# Fitting an antibody to a charged and greasy site on a terminase

This site on a Comamonadaceae terminase mixes hydrophobic side chains on helices with carboxylates, lysines and arginines nearby. An antibody Fv has to cover the nonpolar surface without burying charges that it cannot pair.

Target: MRKRPTKPKPPTGLSSEARALWVATNDEYSFETAADFALLRQLCETLDRLREIQVAIKTGGLMVAGSQGQMRVNPLLQAEEAARRTILAHVRALRLTSTLEI

Starting design: VH: EVQLVESGGGLVQPGGSLRLSCAASGFTLSDYGIHWVRQAPGKGLEWVASIFLRKGSTYYADSVKGRFTISADTSKNTAYLQMNSLRAEDTAVYYCARGGSFPQILAFKYWGQGTLVTVSS VL: DIQMTQSPSSLSASVGDRVTITCRASQSDDVILAWYQQKPGKAPKLLIYSDSYLQSGVPSRFSGSRSGTDFTLTISSLQPEDFATYYCQQIYDAPYTFGQGTKVEIK

Here is the predicted structure of the unmutated complex.
């Protein structure tokens, strides 16, 4: 049983974490339509974006200087929450049922 | 709180059969991949079989194809490895393992303590 | 099938040493690795998934990296509790093959 239908390859440019996600979800779930694979691609890309945002927040801190020199909440915090909501929406749309650790 | 407990190991003659169980607690079995990994005495780890209950997929190492069958009973939250036509080289500690949570689905994050299978005349 | 060649098969080191273990995959595409630590009589413990992501509770002296077909586990300053056998595993597609292992022994 070594020869079975080839799993779709991960999109180019994904991190190792996002590639592992693509591979694992194709082992665990059936994805058949172009729309399913588009959602999975967006999920993987959004995870990579979330990790980049998290690194930038860690480096720059929770408060940053605004255009007038005032301290303000880092606008990346809102981007982080938007990425989390997008990930959750895609997890629900693809009916992935695992507990999230993001 | 996540736990996996293997059972069913023992001494068996070549050509014999055993069924191993992997009783899961702290999670719903069908939400994760479940894997069997074996380790012969003094040797390295060898992946044996995997089951993904959502898709219904099963995968086997070439060394066990046609002889071993991985399965699960979701009502008992338990996975099984049916081992037939056992050979001396199947002698090993058999571990079951569970995949990680999203996004680490295929990494074998949780392991049982193993059950010993000895195939000897 | 993807073969994983792990080296060295064993090494001796002192506390405080930098230790490097390598797995080479038989191909560069479609390979994603995990790393495990195993102590005698115990089940393996996941250290790193997806080449470089450290598991919760694993000390920061452990790190992983990838260059082409070469995957590396590094322990920056070896501690007494790190004397164990280490395994890599490819997890892209079945068979989910392990490397042969590297035993790290006290010098």
């Amino acid at each position: 049983m070594r020869k079975r239908p080839t799993k779709p390859k991960p999109p180019t440019g994904l991190s190792s974490e996002a590639r592992a996600l693509w591979v694992a979800t194709n082992d665990e779930y059936s994805f058949e339509t172009a729309a399913d694979f588009a959602l999975l691609r967006q999920l993987c890309e959004t995870l990579d974006r979330l990790r980049e945002i998290q690194v930038a927040i860690k480096t720059g801190g929770l408060m940053v200087a605004g255009s007038q020199g005032q301290m303000r909440v880092n606008p990346l915090l809102q981007a982080e929450e938007a990425a989390r909501r997008t990930i959750l929406a895609h997890v629900r749309a693809l009916r992935l049922t695992s507990t999230l650790e993001i | 709180e996540v736990q996996l407990v293997e059972s069913g190991g023992g001494l068996v003659q070549p050509g014999g059969s055993l069924r191993l169980s992997c009783a899961a607690s702290g999670f719903t079995l069908s939400d994760y991949g479940i894997h069997w990994v074996r380790q012969a005495p003094g040797k390295g780890l060898e992946w044996v079989a995997s089951i993904f209950l959502r898709k219904g997929s099963t995968y086997y190492a070439d060394s066990v194809k046609g002889r071993f069958t991985i399965s699960a009973d979701t009502s008992k939250n338990t996975a099984y490895l049916q081992m037939n036509s056992l050979r001396a080289e199947d002698t090993a500690v058999y571990y079951c393992a569970r995949g990680g949570s999203f996004p680490q689905i295929l990494a074998f994050k949780y392991w049982g303590q193993g059950t010993l299978v000895t195939v000897s005349s | 099938d993807i073969q994983m060649t792990q080296s060295p098969s064993s090494l001796s080191a002192s506390v405080g040493d930098r230790v490097t273990i390598t797995c080479r995959a038989s191909q560069s595409d479609d390979v994603i690795l995990a790393w495990y630590q195993q102590k005698p009589g115990k089940a393996p413990k996941l250290l790193i998934y997806s080449d470089s992501y450290l598991q919760s509770g694993v000390p920061s002296r452990f790190s992983g990296s990838r260059s082409g077909t070469d995957f590396t586990l590094t322990i920056s300053s070896l501690q007494p509790e790190d004397f164990a056998t280490y395994y890599c595993q490819q997890i892209y597609d079945a068979p989910y093959t392990f490397g042969q292992g590297t035993k790290v022994e006290i010098k």

All structures and binding effects here come from computation, not measurement. Binder residues are marked HC (heavy chain) or LC (light chain), and unmarked residues belong to the target. Numbering runs sequentially along each chain, not by an antibody convention.

## Round 1

With HC F52L, HC R54S and LC Y96V, predicted binding is greatly reduced. Originally, HC Phe52 and HC Arg54 cover the Asp27–Tyr29 stretch, and LC Tyr96 hydrogen-bonds to Asp27. Shrinking all three may strip too much from one patch, but the variant has no reliable pose to inspect.

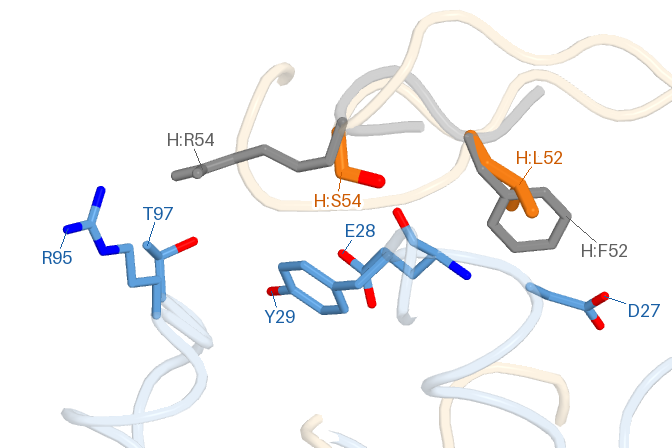
HC R54S and HC F52L laid onto the earlier pose near Asp27, Glu28 and Tyr29, with old side chains gray, new ones orange and target residues blue. Throughout, dashed lines are the polar contacts of just the one model drawn; the text follows the consensus of the predictions, so the two can differ.

## Round 2

HC F102S with LC I32R is predicted to be very harmful. HC Phe102 normally fills a hydrophobic pocket formed by Leu21, Leu43, Ile87, Val91, Leu100 and Ile102, while LC Ile32 touches Arg19 and Ala20. No dependable pose emerges; an emptied pocket or repulsion from Arg19 could be responsible.

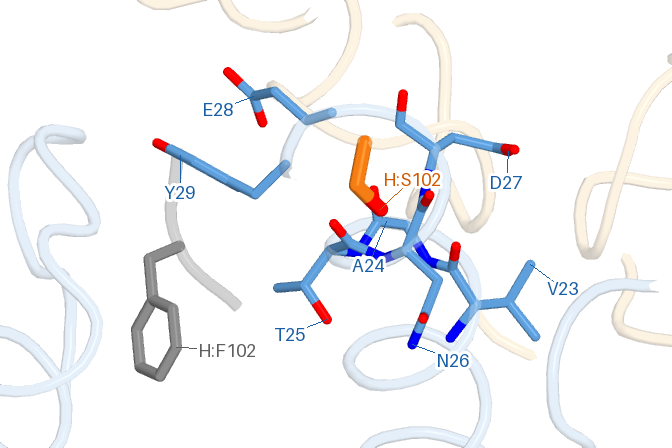
HC F102S laid onto the earlier pose, with Val23 through Tyr29.

## Round 3

HC F52L, LC Y49R and LC I91T leave predicted binding essentially unchanged. HC Leu52 still covers Asp27 and Glu28. LC Arg49 turns a hydrogen bond with Glu17 into a salt bridge, a gain perhaps offset by nearby Arg51.

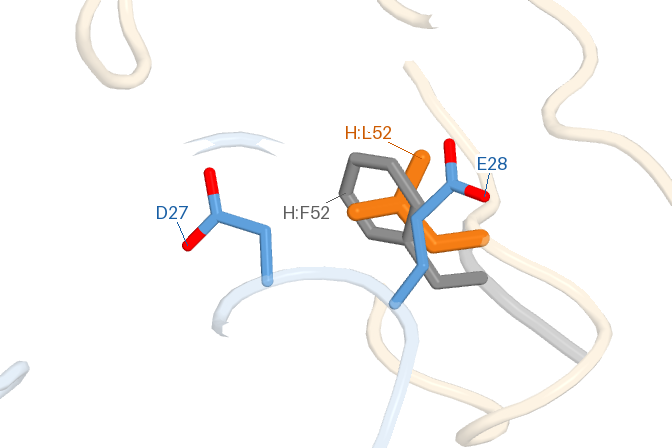
HC F52L beside Asp27 and Glu28.

## Round 4

Predicted binding is reduced by HC F52N with LC Y92F. HC Asn52 hydrogen-bonds to the Asp27 backbone but no longer packs against that residue, and LC Phe92 keeps Val23 while losing Pro10. HC Lys55 also loses its backbone bond to Glu28, so the new bond may simply be insufficient compensation.

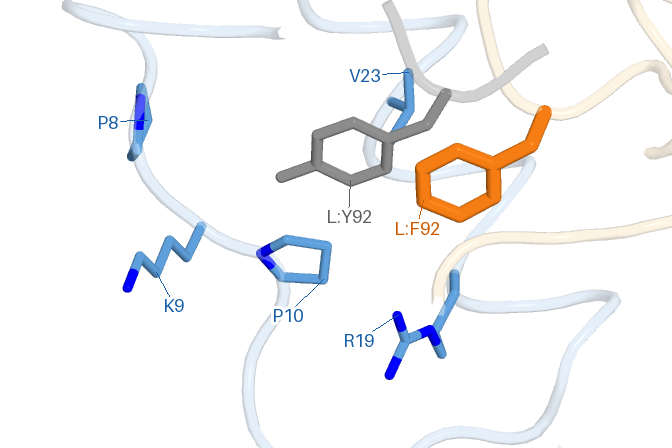
LC Y92F near Pro10 and Val23.

## Round 5

LC Y49M and LC S50Y are predicted to be harmless together. LC Met49 lets go of Glu17, while LC Tyr50 shifts from Ser16 to Glu17 and Ala20. One ring plausibly stands in for the other.

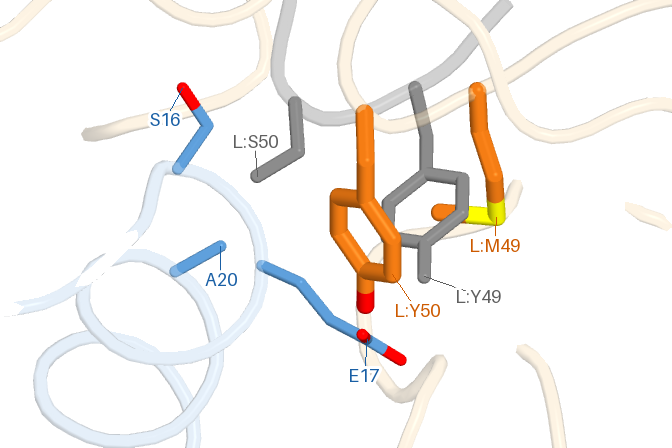
LC S50Y and LC Y49M near Ser16, Glu17 and Ala20.

## Round 6

For HC D31Y, LC Y53F and LC P95D, predicted binding is sharply reduced. Of the original residues, only LC Tyr53 makes firm contact, with Ser16 and Glu17. The variant cannot be placed with confidence, and the old contacts do not explain the loss.

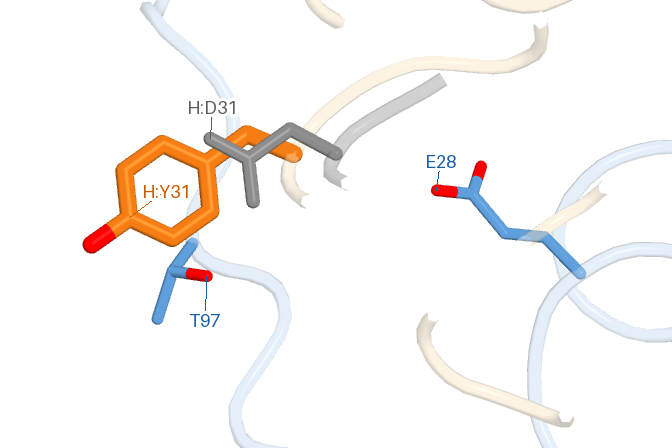
HC D31Y near Glu28 and Thr97.

## Round 7

Combining HC K55I and LC I32V is predicted to be harmful. HC Ile55 lies along Asp27–Ser30 but lacks the lysine's hydrogen bonds to the Asn26 and Glu28 backbones. LC Val32 trades Arg19 for Ser16. Extra packing may be a poor substitute for polar bonds here.

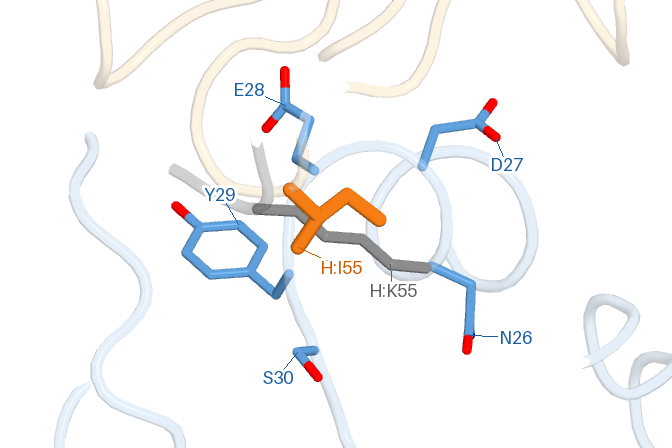
HC K55I along Asn26 through Ser30.

## Round 8

With HC S101D, HC P103V and HC I105R, predicted binding is improved, making this the best design so far. Where HC Ile105 touched Ala24, the arginine forms a salt bridge with Glu28 and a hydrogen bond to the Thr97 backbone. HC Val103 retains Glu17 and Leu47, and HC Leu106 gains Ala20 and Val23. These gains probably outweigh HC Asp101 exchanging a hydrogen bond to Glu101 for a like-charge encounter.

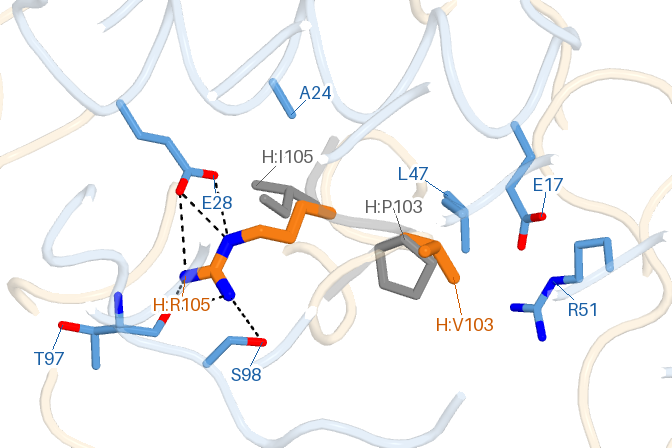
HC P103V and HC I105R among Glu17, Glu28, Leu47 and Thr97.

## Round 9

Adding HC F52R and LC Y53K leaves predicted binding about level. HC Arg52 forms salt bridges with Asp27 and Glu28, and LC Lys53 with Glu17. The cost of desolvating these charges, and the lysine's proximity to Arg51, may cancel the benefit.

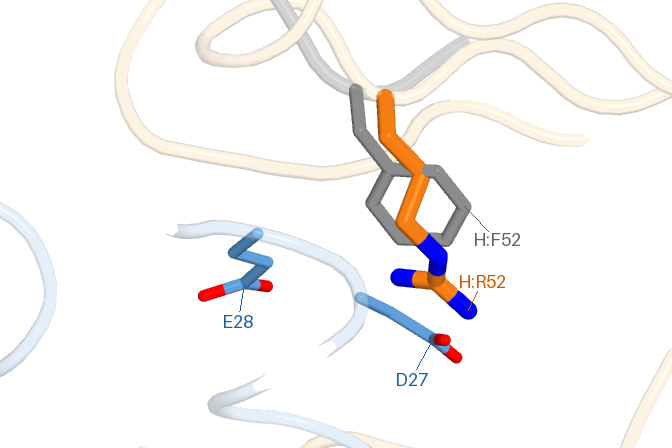
HC F52R beside Asp27 and Glu28.

## Round 10

HC R54Y and HC D101Y reduce predicted binding. HC Tyr54 stays against Tyr29 but loses the hydrogen bond that arginine now makes to Thr97. HC Tyr101 only grazes Ser98, Thr99 and Glu101, so removing the like charge apparently fails to offset the lost contacts.

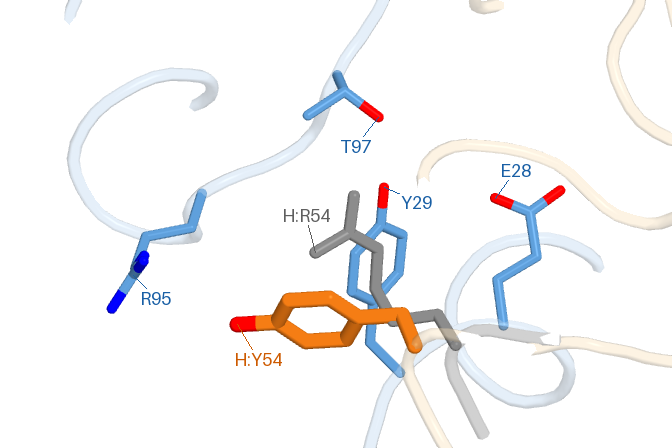
HC R54Y near Glu28, Tyr29 and Thr97.

## Round 11

HC Q104T with LC Y53S is predicted to be helpful, and both are carried forward. Neither residue at HC 104 holds a steady contact, and LC Ser53 largely withdraws from Glu17. HC Lys109, however, gains a salt bridge to Glu101, suggesting an indirect effect on the loop.

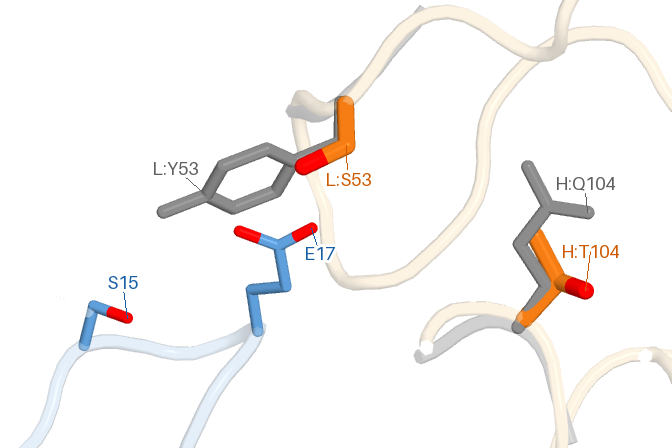
LC Y53S and HC Q104T with Ser15 and Glu17.

## Round 12

After HC R105I, HC F108Y and HC K109L, predicted binding is severely reduced. The salt bridges from HC Arg105 to Glu28 and HC Lys109 to Glu101 vanish, and none of the new residues engages the target. HC Phe102 also loses Leu21, Leu43 and Ile87, as though the charged pairs had helped seat it.

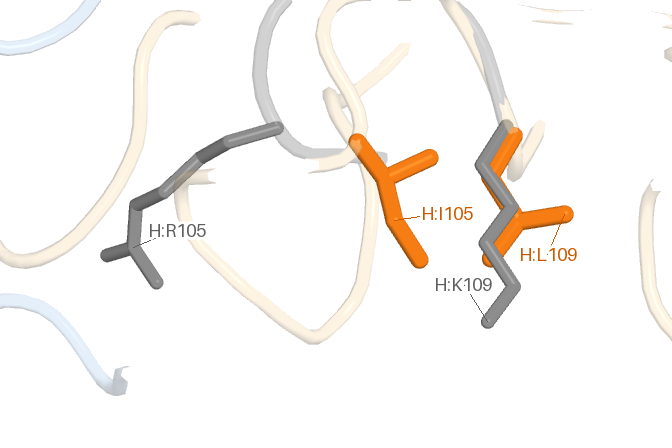
HC R105I and HC K109L, with the old binder laid onto the new pose and no target residue close enough to draw.

## Round 13

HC F102L, LC D30E and LC Y92T prove harmless in the prediction. HC Leu102 leaves much of the pocket but keeps Leu100, finds Leu96 and makes a backbone bond to Thr99, which may compensate. LC Glu30 drops the Lys9 salt bridge, and LC Thr92 loses Pro10.

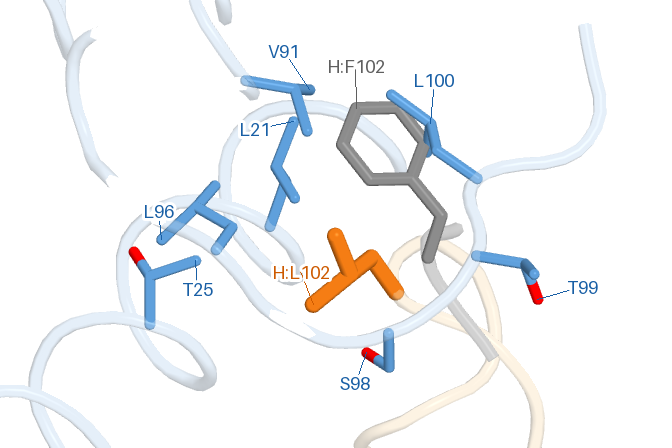
HC F102L near Leu21, Leu96, Thr99 and Leu100.

## Round 14

Predicted binding is reduced with HC Y59D, HC F102Y and LC D93T. HC Tyr102 loses Leu43 and Ile87, perhaps because its hydroxyl suits the nonpolar pocket poorly. HC Asp59 also abandons Arg4, and LC Thr93 gives up the Lys7 salt bridge, so the cause may be shared.

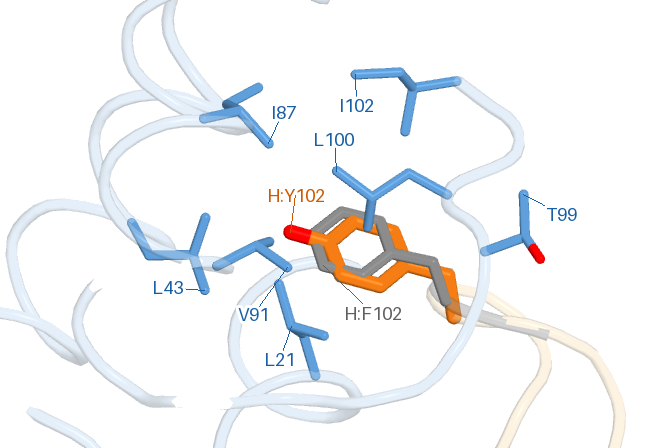
HC F102Y among Leu21, Leu43, Ile87, Val91 and Leu100.

## Round 15

HC S57A with LC D30E leaves predicted binding much the same. HC 57 has no steady contact either way. LC Glu30 only brushes Lys9, suggesting that the aspartate's salt bridge contributes little.

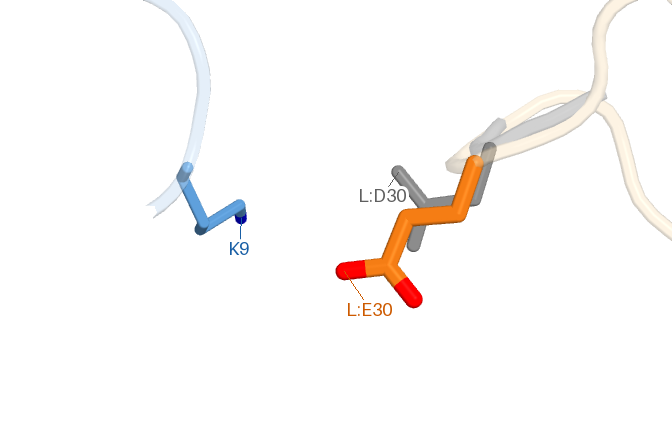
LC D30E beside Lys9.

## Round 16

Together, HC F52Y, LC I91L and LC Y92N improve predicted binding and become part of the best design so far. HC Tyr52 still covers Asp27 and Glu28, and LC Leu91 stays clear of the target. LC Asn92 releases Pro10 and Val23 but keeps the backbone bond to Lys7. The benefit may arise elsewhere, since HC Val103 now packs against Glu101 and HC Thr104 hydrogen-bonds to it.

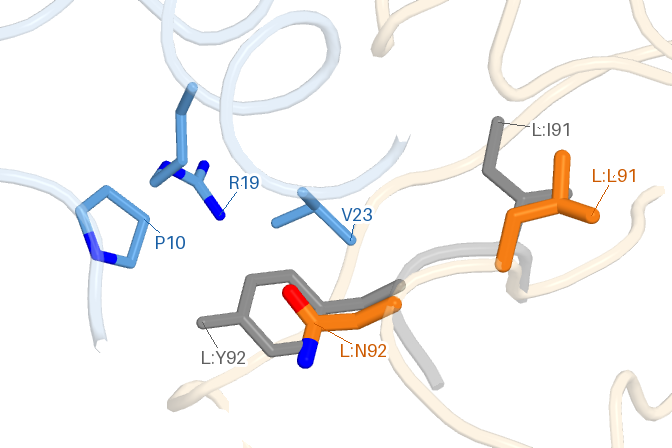
LC Y92N and LC I91L near Pro10, Arg19 and Val23.

## Round 17

With HC F108Y, LC D29V and LC D30E, predicted binding is effectively unchanged. The first two positions make no lasting contact before or after. The Lys9 salt bridge goes again, with no evident net cost.

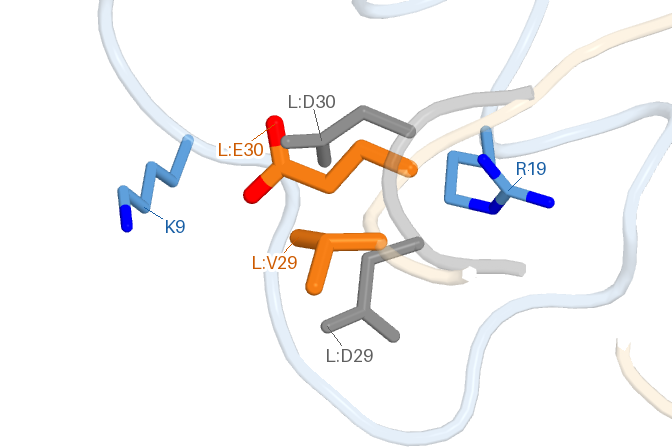
LC D30E and LC D29V near Lys9 and Arg19.

## Round 18

HC V103L plus HC R105L is predicted to be very harmful. HC Leu105 keeps Ala24 but cannot pair with Glu28, and HC Leu103 retains only Leu47. The bonds from HC Val103, HC Thr104 and HC Lys109 to Glu101 all disappear, suggesting that the loop has lost polar support on both sides.

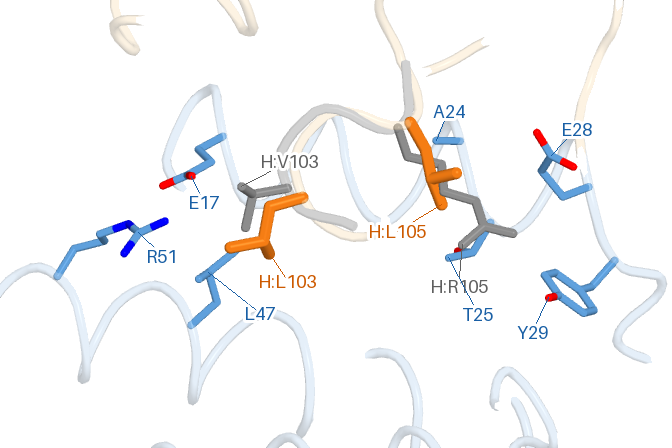
HC V103L and HC R105L near Glu17, Ala24, Glu28 and Leu47.

## What this target wants

The best design overall combines the edits of rounds 8, 11 and 16. It has a confidently modelled interface, and its predicted binding is greatly improved over the start.

Final design: VH: EVQLVESGGGLVQPGGSLRLSCAASGFTLSDYGIHWVRQAPGKGLEWVASIYLRKGSTYYADSVKGRFTISADTSKNTAYLQMNSLRAEDTAVYYCARGGDFVTRLAFKYWGQGTLVTVSS VL: DIQMTQSPSSLSASVGDRVTITCRASQSDDVILAWYQQKPGKAPKLLIYSDSSLQSGVPSRFSGSRSGTDFTLTISSLQPEDFATYYCQQLNDAPYTFGQGTKVEIK

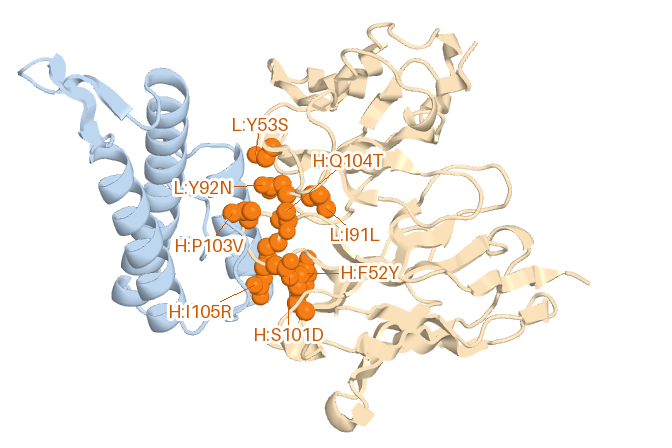
The final complex, with the target pale blue, the binder pale orange and side chains that differ from the start as orange spheres.

The predictions favor a CDR-H3 with a nonpolar anchor and polar support, although edits came in groups and individual roles remain inferred. HC 102 suits phenylalanine in the pocket around Leu21 and Val91, with leucine tolerated. Beside it, the favored arrangement is valine at HC 103 against Leu47, arginine at HC 105 for Glu28, and HC Thr104 and HC Lys109 for Glu101.

Along Asp27–Tyr29, the predictions favor a sizeable side chain at HC 52 and hydrogen-bond donors at HC 54 and HC 55. The light chain is more forgiving at LC 30, 49 and 50, and accommodates smaller polar residues at LC 53 and 92.

The changes to avoid are hydroxyl-bearing residues at HC 102 and hydrophobic replacements for the basic residues at HC 55 and HC 105. Extra salt bridges do not automatically improve predicted binding; those flanking the anchor appear to matter most.